Interviewer: The target is the VapC9 PIN-like domain-containing protein from Archaea.

Target sequence: MTQQIIIDACGWVAIIDAGINFEIELEHLLGNFELIVLPEITKELEKLNLKRARKNSLLLDLLAKKSNAIDYISHDLRHTDDIIYDLALNQNLAVLTVDKNLKMRLFKSGIDVIEVVQNNHLKLIEGL

Starting minibinder: SEVEELYRFFRFLRSSPEGREFLKDYAEEEGLTENQMDFIVRAFLEQEGLPEEEIDPALIEEAEEILEYARENAPGVYQLFLNQ

Folding the sequences together gives this model.
Amino acid sequence: MTQQIIIDACGWVAIIDAGINFEIELEHLLGNFELIVLPEITKELEKLNLKRARKNSLLLDLLAKKSNAIDYISHDLRHTDDIIYDLALNQNLAVLTVDKNLKMRLFKSGIDVIEVVQNNHLKLIEGL
Amino acid sequence: SEVEELYRFFRFLRSSPEGREFLKDYAEEEGLTENQMDFIVRAFLEQEGLPEEEIDPALIEEAEEILEYARENAPGVYQLFLNQ
């Protein structure tokens, strides 16, 4: 069984800034897993790349090698957080994010949350 | 105010060995994992200073239930809090 997971743009930055081996950490927490990426997340990473040039070059290379892009159409949803939430709810994805409001929203809806702890490892918070 | 007492109580729970042990016992009684309990406590404390319209009333209600549980089932822990 393969658990799908989505990581938001600030989550990727937090992983890279912390020097976390996310593949090892996610395998420990989830077993076999598959990374999912949305175009909205790629666009956010590109914006961050303009401000963080060297680190975001590494992020884009890593994303291209390690994740499966999907086209998820959410006709009435405009904010990336809303798109991530809708996708996670409908397809039973786990979500790695550093956004406090998104974490609470996911948690209340029974969606598993992964967070970066102490800037050195990942922790799983099972949804209610 | 009652909400200020709740914030003081939860800061005490996080900052003391007796409070952390109480939270562990409460989580076990409620069927919560340590990570779930920690997340709830942090989410409540993060509301301090927010405008009233941004406060989640369900977190206030949960915090009130935890304080009342301490008063009834862990009076020693509650007394330590009062002596702060």

Designer: Every structure and effect on binding discussed here comes from computational prediction, not measurement.

Interviewer: What does the first step, p.Ile40Val + p.Arg42His, do to the binder?

Designer: The modelled interface deteriorates. In the starting design's third helix, Ile40 rests against target Phe107, and Arg42 forms a salt bridge with target Glu115, despite lying near the target's positive Lys103. Valine is shorter and histidine mostly uncharged, so both contacts may suffer. The variant cannot be placed reliably, and the start remains the baseline.

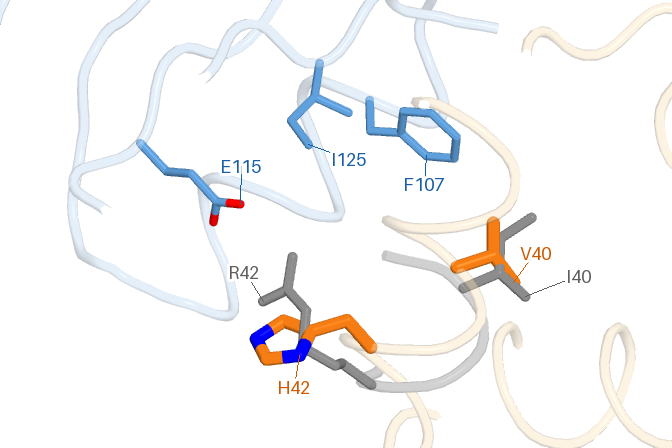
The site of p.Ile40Val + p.Arg42His with target Phe107, Glu115 and Ile125; old side chains are gray, new ones orange and target residues blue. The close-ups each come from a single predicted structure, whose polar contacts are dashed; a bond that most other predictions lack is treated as absent in the text.

Interviewer: And p.Asn35Arg + p.Phe39Asn, in the same helix?

Designer: That scores below the baseline, with an uncertain binding position. Binder Phe39 lies against target Lys103, Met104, Phe107 and Ile125, a largely greasy surface that small, polar asparagine would cover poorly. Binder Asn35 touches target Lys123 and hydrogen-bonds to the backbone of target Leu124; arginine there could repel the lysine.

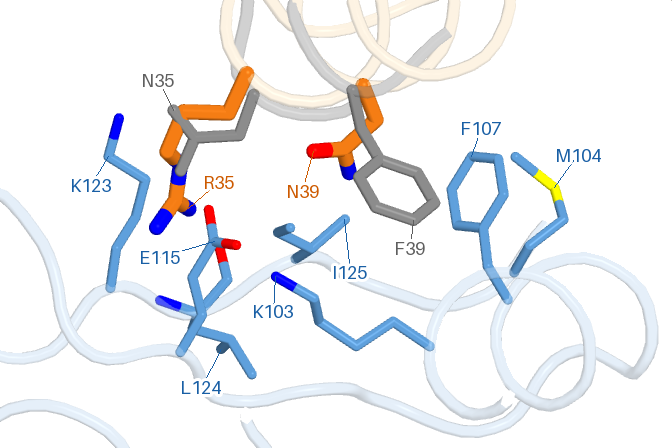
The changes p.Asn35Arg + p.Phe39Asn laid onto the earlier pose, with target Lys103, Met104, Phe107, Lys123, Leu124 and Ile125.

Interviewer: What about p.Phe39Trp + p.Ile40Leu?

Designer: It is expected to be a weaker binder. Both side chains stay hydrophobic, yet no dependable pose emerges. Tryptophan may be too bulky for the space between target Met104, Phe107 and Ile125, though this step cannot separate its effect from leucine's.

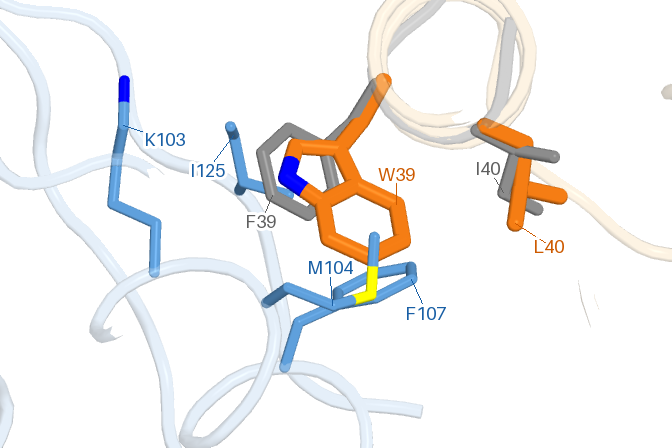
The changes p.Phe39Trp + p.Ile40Leu laid onto the earlier pose, with target Lys103, Met104, Phe107 and Ile125.

Interviewer: How does p.Ala43Met + p.Leu50Glu fare?

Designer: The modelled interaction gets stronger. In the binder's third helix, Ala43 only grazes target Met104, whereas the longer methionine packs against it, plausibly filling a gap. In the following loop, Leu50 has no consistent contact, while glutamate just reaches the oppositely charged target Lys100. Binder Asn35 also gains contact with target Ile125, and binder Phe39 with target Glu115. The pair becomes the baseline, with the credit undivided.

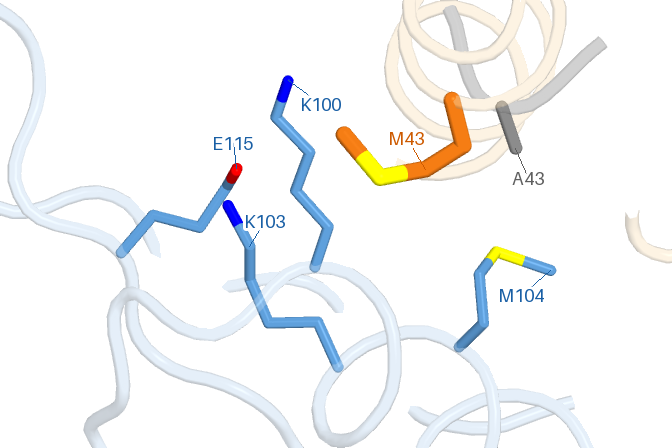
The change p.Ala43Met with target Lys100, Lys103, Met104 and Glu115.

Interviewer: What follows from p.Asp56Gln + p.Leu59Met?

Designer: The modelled interface deteriorates, so the pair is dropped. The binder's loop residue Asp56 trades its salt bridge with target Lys108 for glutamine's hydrogen bond to target Asn101. Binder position 59, in the fourth helix, meets target Met104 with either side chain, while binder Asn35 loses target Ile125. Giving up the charge pair is a plausible cost.

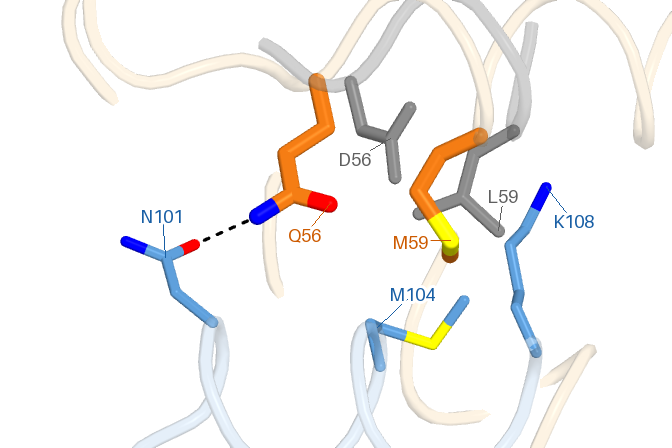
The changes p.Asp56Gln + p.Leu59Met with target Asn101, Met104 and Lys108.

Interviewer: And p.Val3Ile + p.Met37Ala + p.Leu59Tyr?

Designer: The modelled interface improves, and all three carry forward. Binder positions 3 and 37, in the first and third helices, have no steady contact before or after. Tyr59 packs against target Met104 as leucine does, but offers a broad ring, which suits methionine's sulfur. Binder Met43 now reaches target Lys103, and binder Glu62 pairs with target Lys108. Meanwhile, binder Asn35 loses its backbone bond to target Leu124 and its packing with target Ile125, and binder Asp38 loses a salt bridge with target Lys123. The binder may be settling differently, though no single change can be credited.

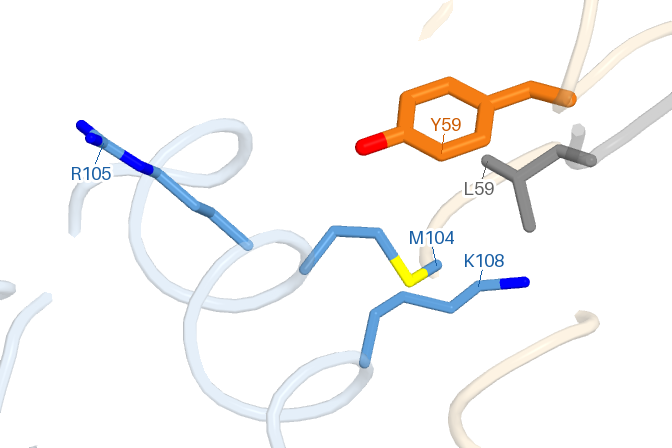
The change p.Leu59Tyr with target Met104, Arg105 and Lys108.

Interviewer: What happens with p.Gln36Tyr + p.Phe39Trp + p.Ile40Leu?

Designer: It scores far below the baseline and has no trustworthy pose. Binder Gln36 lies against target Phe107 and hydrogen-bonds to the backbone of target Glu126 and Gly127. Tyrosine is unlikely to reproduce that amide's geometry, and together with tryptophan it could crowd the surface around target Phe107.

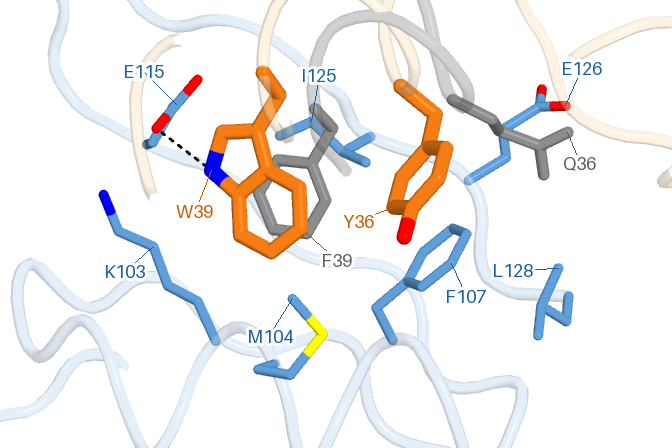
The changes p.Gln36Tyr + p.Phe39Trp with target Met104, Phe107, Ile125 and Glu126.

Interviewer: And p.Gln47Leu + p.Glu62Lys?

Designer: The modelled interaction gets weaker. Binder Gln47, in the third helix, brushes target Lys100 and Asn101; leucine makes no lasting contact. In the fourth helix, Lys62 loses glutamate's salt bridge with target Lys108. That charge reversal seems the likelier cause, and the baseline stays.

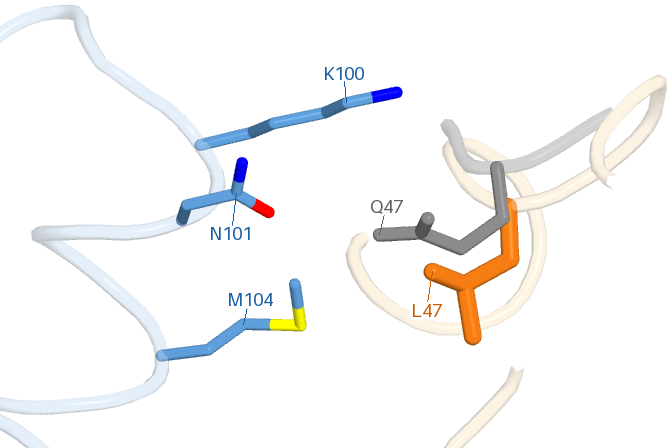
The change p.Gln47Leu with target Lys100, Asn101 and Met104.

Interviewer: Where does p.Asn35Val + p.Ile40Leu land?

Designer: About level with the baseline, which is kept. Binder Val35 skims target Lys123 and Ile125 as asparagine does, plus target Leu124. Binder Leu40 keeps target Phe107 and adds Met104, but binder Glu50 loses the salt bridge it makes with target Lys100 in the baseline. Gains and losses may cancel. Leucine is tolerated here, which points toward the aromatic substitutions as the trouble in the earlier steps containing it.

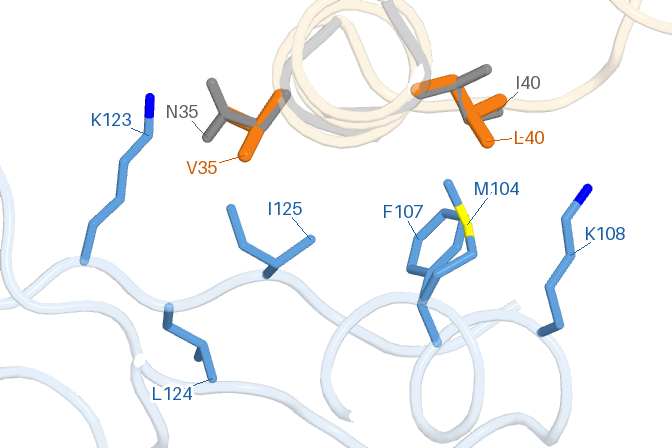
The changes p.Asn35Val + p.Ile40Leu with target Met104, Phe107, Lys123, Leu124 and Ile125.

Interviewer: What about p.Phe39Tyr + p.Glu62Asp?

Designer: The modelled interface deteriorates sharply. Binder Asp62 retains the salt bridge with target Lys108, but Tyr39 keeps only target Phe107 and Ile125, losing Lys103, Met104 and Glu115. The added hydroxyl probably fits badly there, as burying a polar group without a partner is costly. The shorter acid could also contribute.

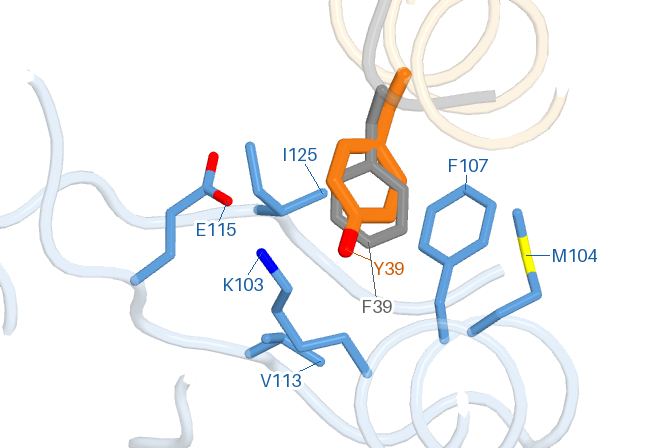
The change p.Phe39Tyr with target Lys103, Met104, Phe107, Val113, Glu115 and Ile125.

Interviewer: And p.Arg42Lys + p.Glu46Phe + p.Gln47Met?

Designer: It is expected to be a much weaker binder, and its placement is unresolved. Lysine keeps binder Arg42's charge but lacks its broad hydrogen-bonding group for target Glu115. Binder Glu46, also in the third helix, packs against target Lys100 and makes a backbone hydrogen bond with it; phenylalanine removes the complementary charge. Met47 removes a polar group nearby.

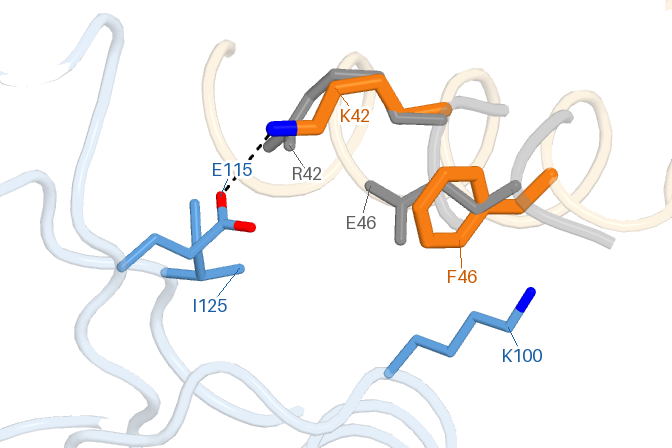
The changes p.Arg42Lys + p.Glu46Phe with target Lys100, Glu115 and Ile125.

Interviewer: How about p.Ala27His + p.Asn35Arg + p.Arg42Glu?

Designer: The modelled interaction gets much weaker, with no reliable pose. Binder Ala27, in the second helix, has no steady contact to lose. Glu42 would face the like-charged target Glu115, and Arg35 would sit near target Lys123, so repulsion is a reasonable guess.

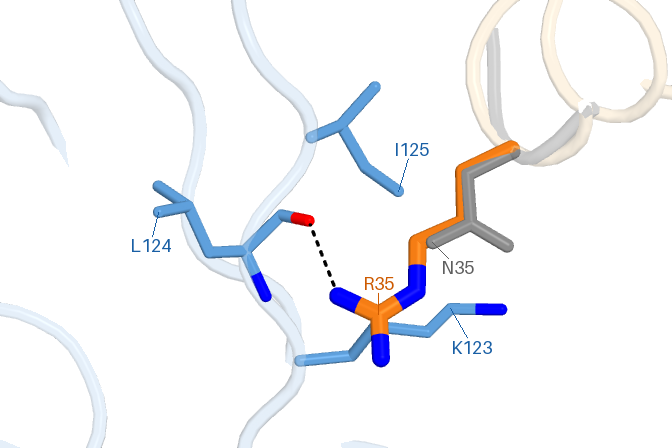
The change p.Asn35Arg with target Lys123, Leu124 and Ile125.

Interviewer: What comes of p.Glu46Arg + p.Glu50Val + p.Tyr59Gln?

Designer: This falls far below the baseline, and the binder finds no convincing position. The binder loses both acids beside target Lys100, one becoming positive, along with the ring against target Met104. Any of these could matter.

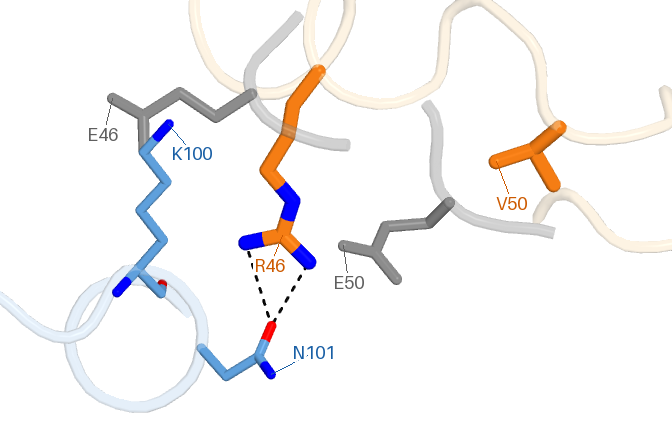
The changes p.Glu46Arg + p.Glu50Val with target Lys100 and Asn101.

Interviewer: And p.Leu32Phe + p.Gln47Met + p.Glu62Lys?

Designer: The modelled interface deteriorates. In a binder loop, Phe32 packs against target Leu128, which leucine hardly reaches, and Met47 trades light contact with target Lys100 and Asn101 for packing against target Met104. But Lys62 again forfeits the salt bridge with target Lys108, and the extra packing apparently does not compensate.

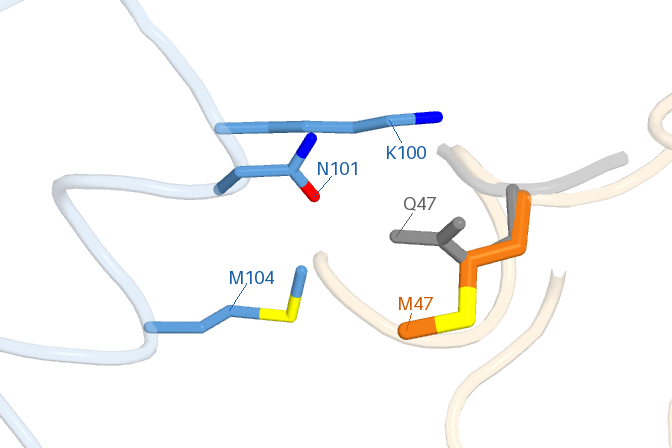
The change p.Gln47Met with target Lys100, Asn101 and Met104.

Interviewer: What does p.Arg42Tyr + p.Glu46Gln do?

Designer: A much weaker binder is expected, with its pose in doubt. The changes neutralize the binder's charges facing target Glu115 and Lys100. Both replacements can hydrogen-bond, which suggests that polarity alone is not enough for this pair of positions.

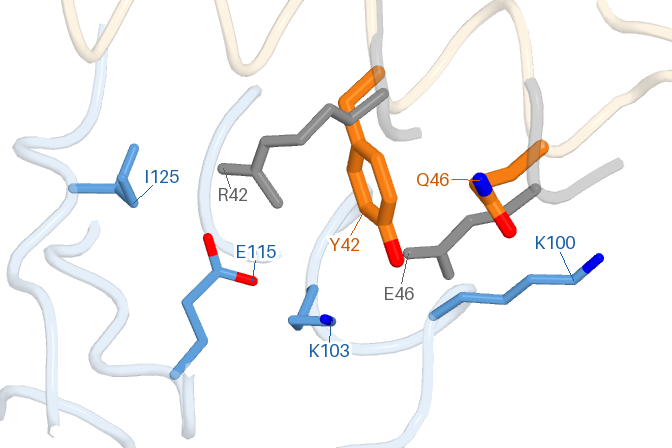
The changes p.Arg42Tyr + p.Glu46Gln with target Lys100, Lys103, Glu115 and Ile125.

Interviewer: And p.Phe39Tyr + p.Ile40Tyr + p.Tyr59Trp?

Designer: The modelled interaction weakens greatly, and no credible placement remains. All three enlarge binder side chains that already meet target Met104 or Phe107, so crowding is plausible. The baseline holds.

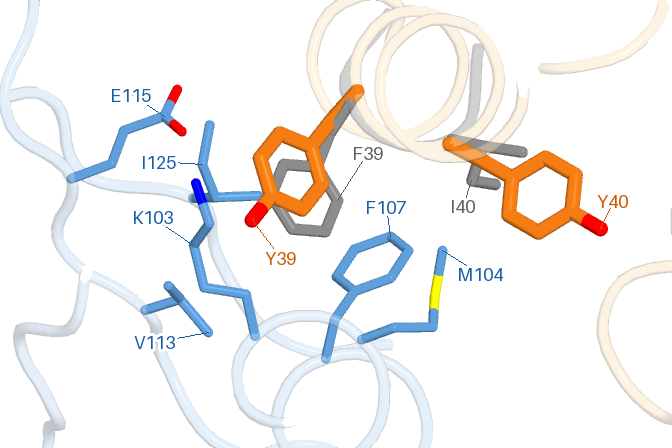
The changes p.Phe39Tyr + p.Ile40Tyr with target Lys103, Met104, Phe107 and Ile125.

Interviewer: What about p.Gln47Ser + p.Glu61Arg?

Designer: It scores above the baseline and replaces it. Binder Ser47 hydrogen-bonds to target Lys100, which glutamine only brushes, while binder Glu46 gives up its backbone hydrogen bond to that lysine. Binder position 61, in the fourth helix, has no steady contact with either side chain. A small hydroxyl may suit this polar spot, but with one hydrogen bond traded for another, the contacts do not fully explain the gain.

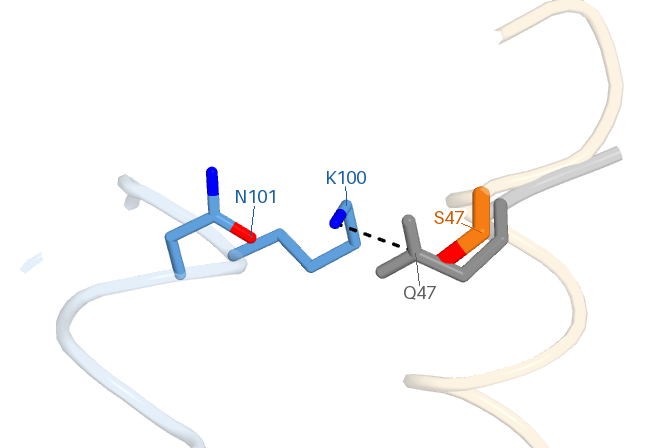
The change p.Gln47Ser with target Lys100 and Asn101.

Interviewer: Which design comes out best overall?

Designer: That one, carrying p.Val3Ile + p.Met37Ala + p.Ala43Met + p.Gln47Ser + p.Leu50Glu + p.Leu59Tyr + p.Glu61Arg. It is expected to be a much stronger binder than the start, and its interface is predicted with confidence.

Final sequence: SEIEELYRFFRFLRSSPEGREFLKDYAEEEGLTENQADFIVRMFLESEGEPEEEIDPAYIREAEEILEYARENAPGVYQLFLNQ

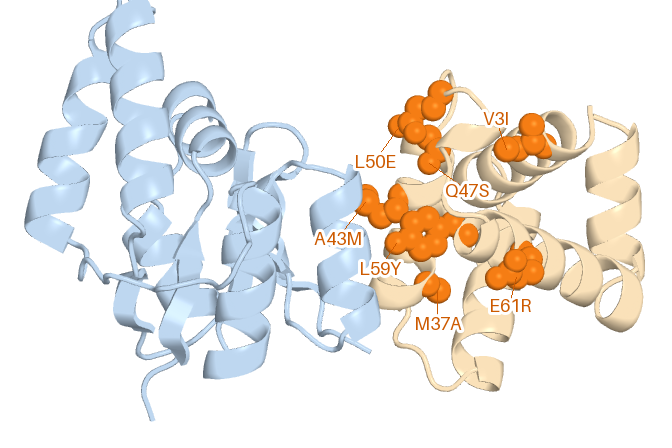
The whole final complex, with the target pale blue, the binder pale orange and side chains that differ from the start as orange spheres.

Interviewer: So what does this target want from a binder?

Designer: The predictions favor a closely fitted hydrophobic center over target Met104, Phe107 and Ile125. The binder supplies it with phenylalanine at 39, isoleucine or leucine at 40, methionine at 43 and tyrosine at 59, with Gln36 bonding to the target backbone alongside.

Around that center, they favor matched polar partners: binder Arg42 for target Glu115, binder Glu62 for target Lys108, and binder Glu46, Ser47 and Glu50 for target Lys100.

They argue against removing or reversing those charges, putting arginine at binder position 35, making 39 larger or more polar, or adding rings at 36 and 40. Since the changes come in groups, each preference for a single position remains an inference.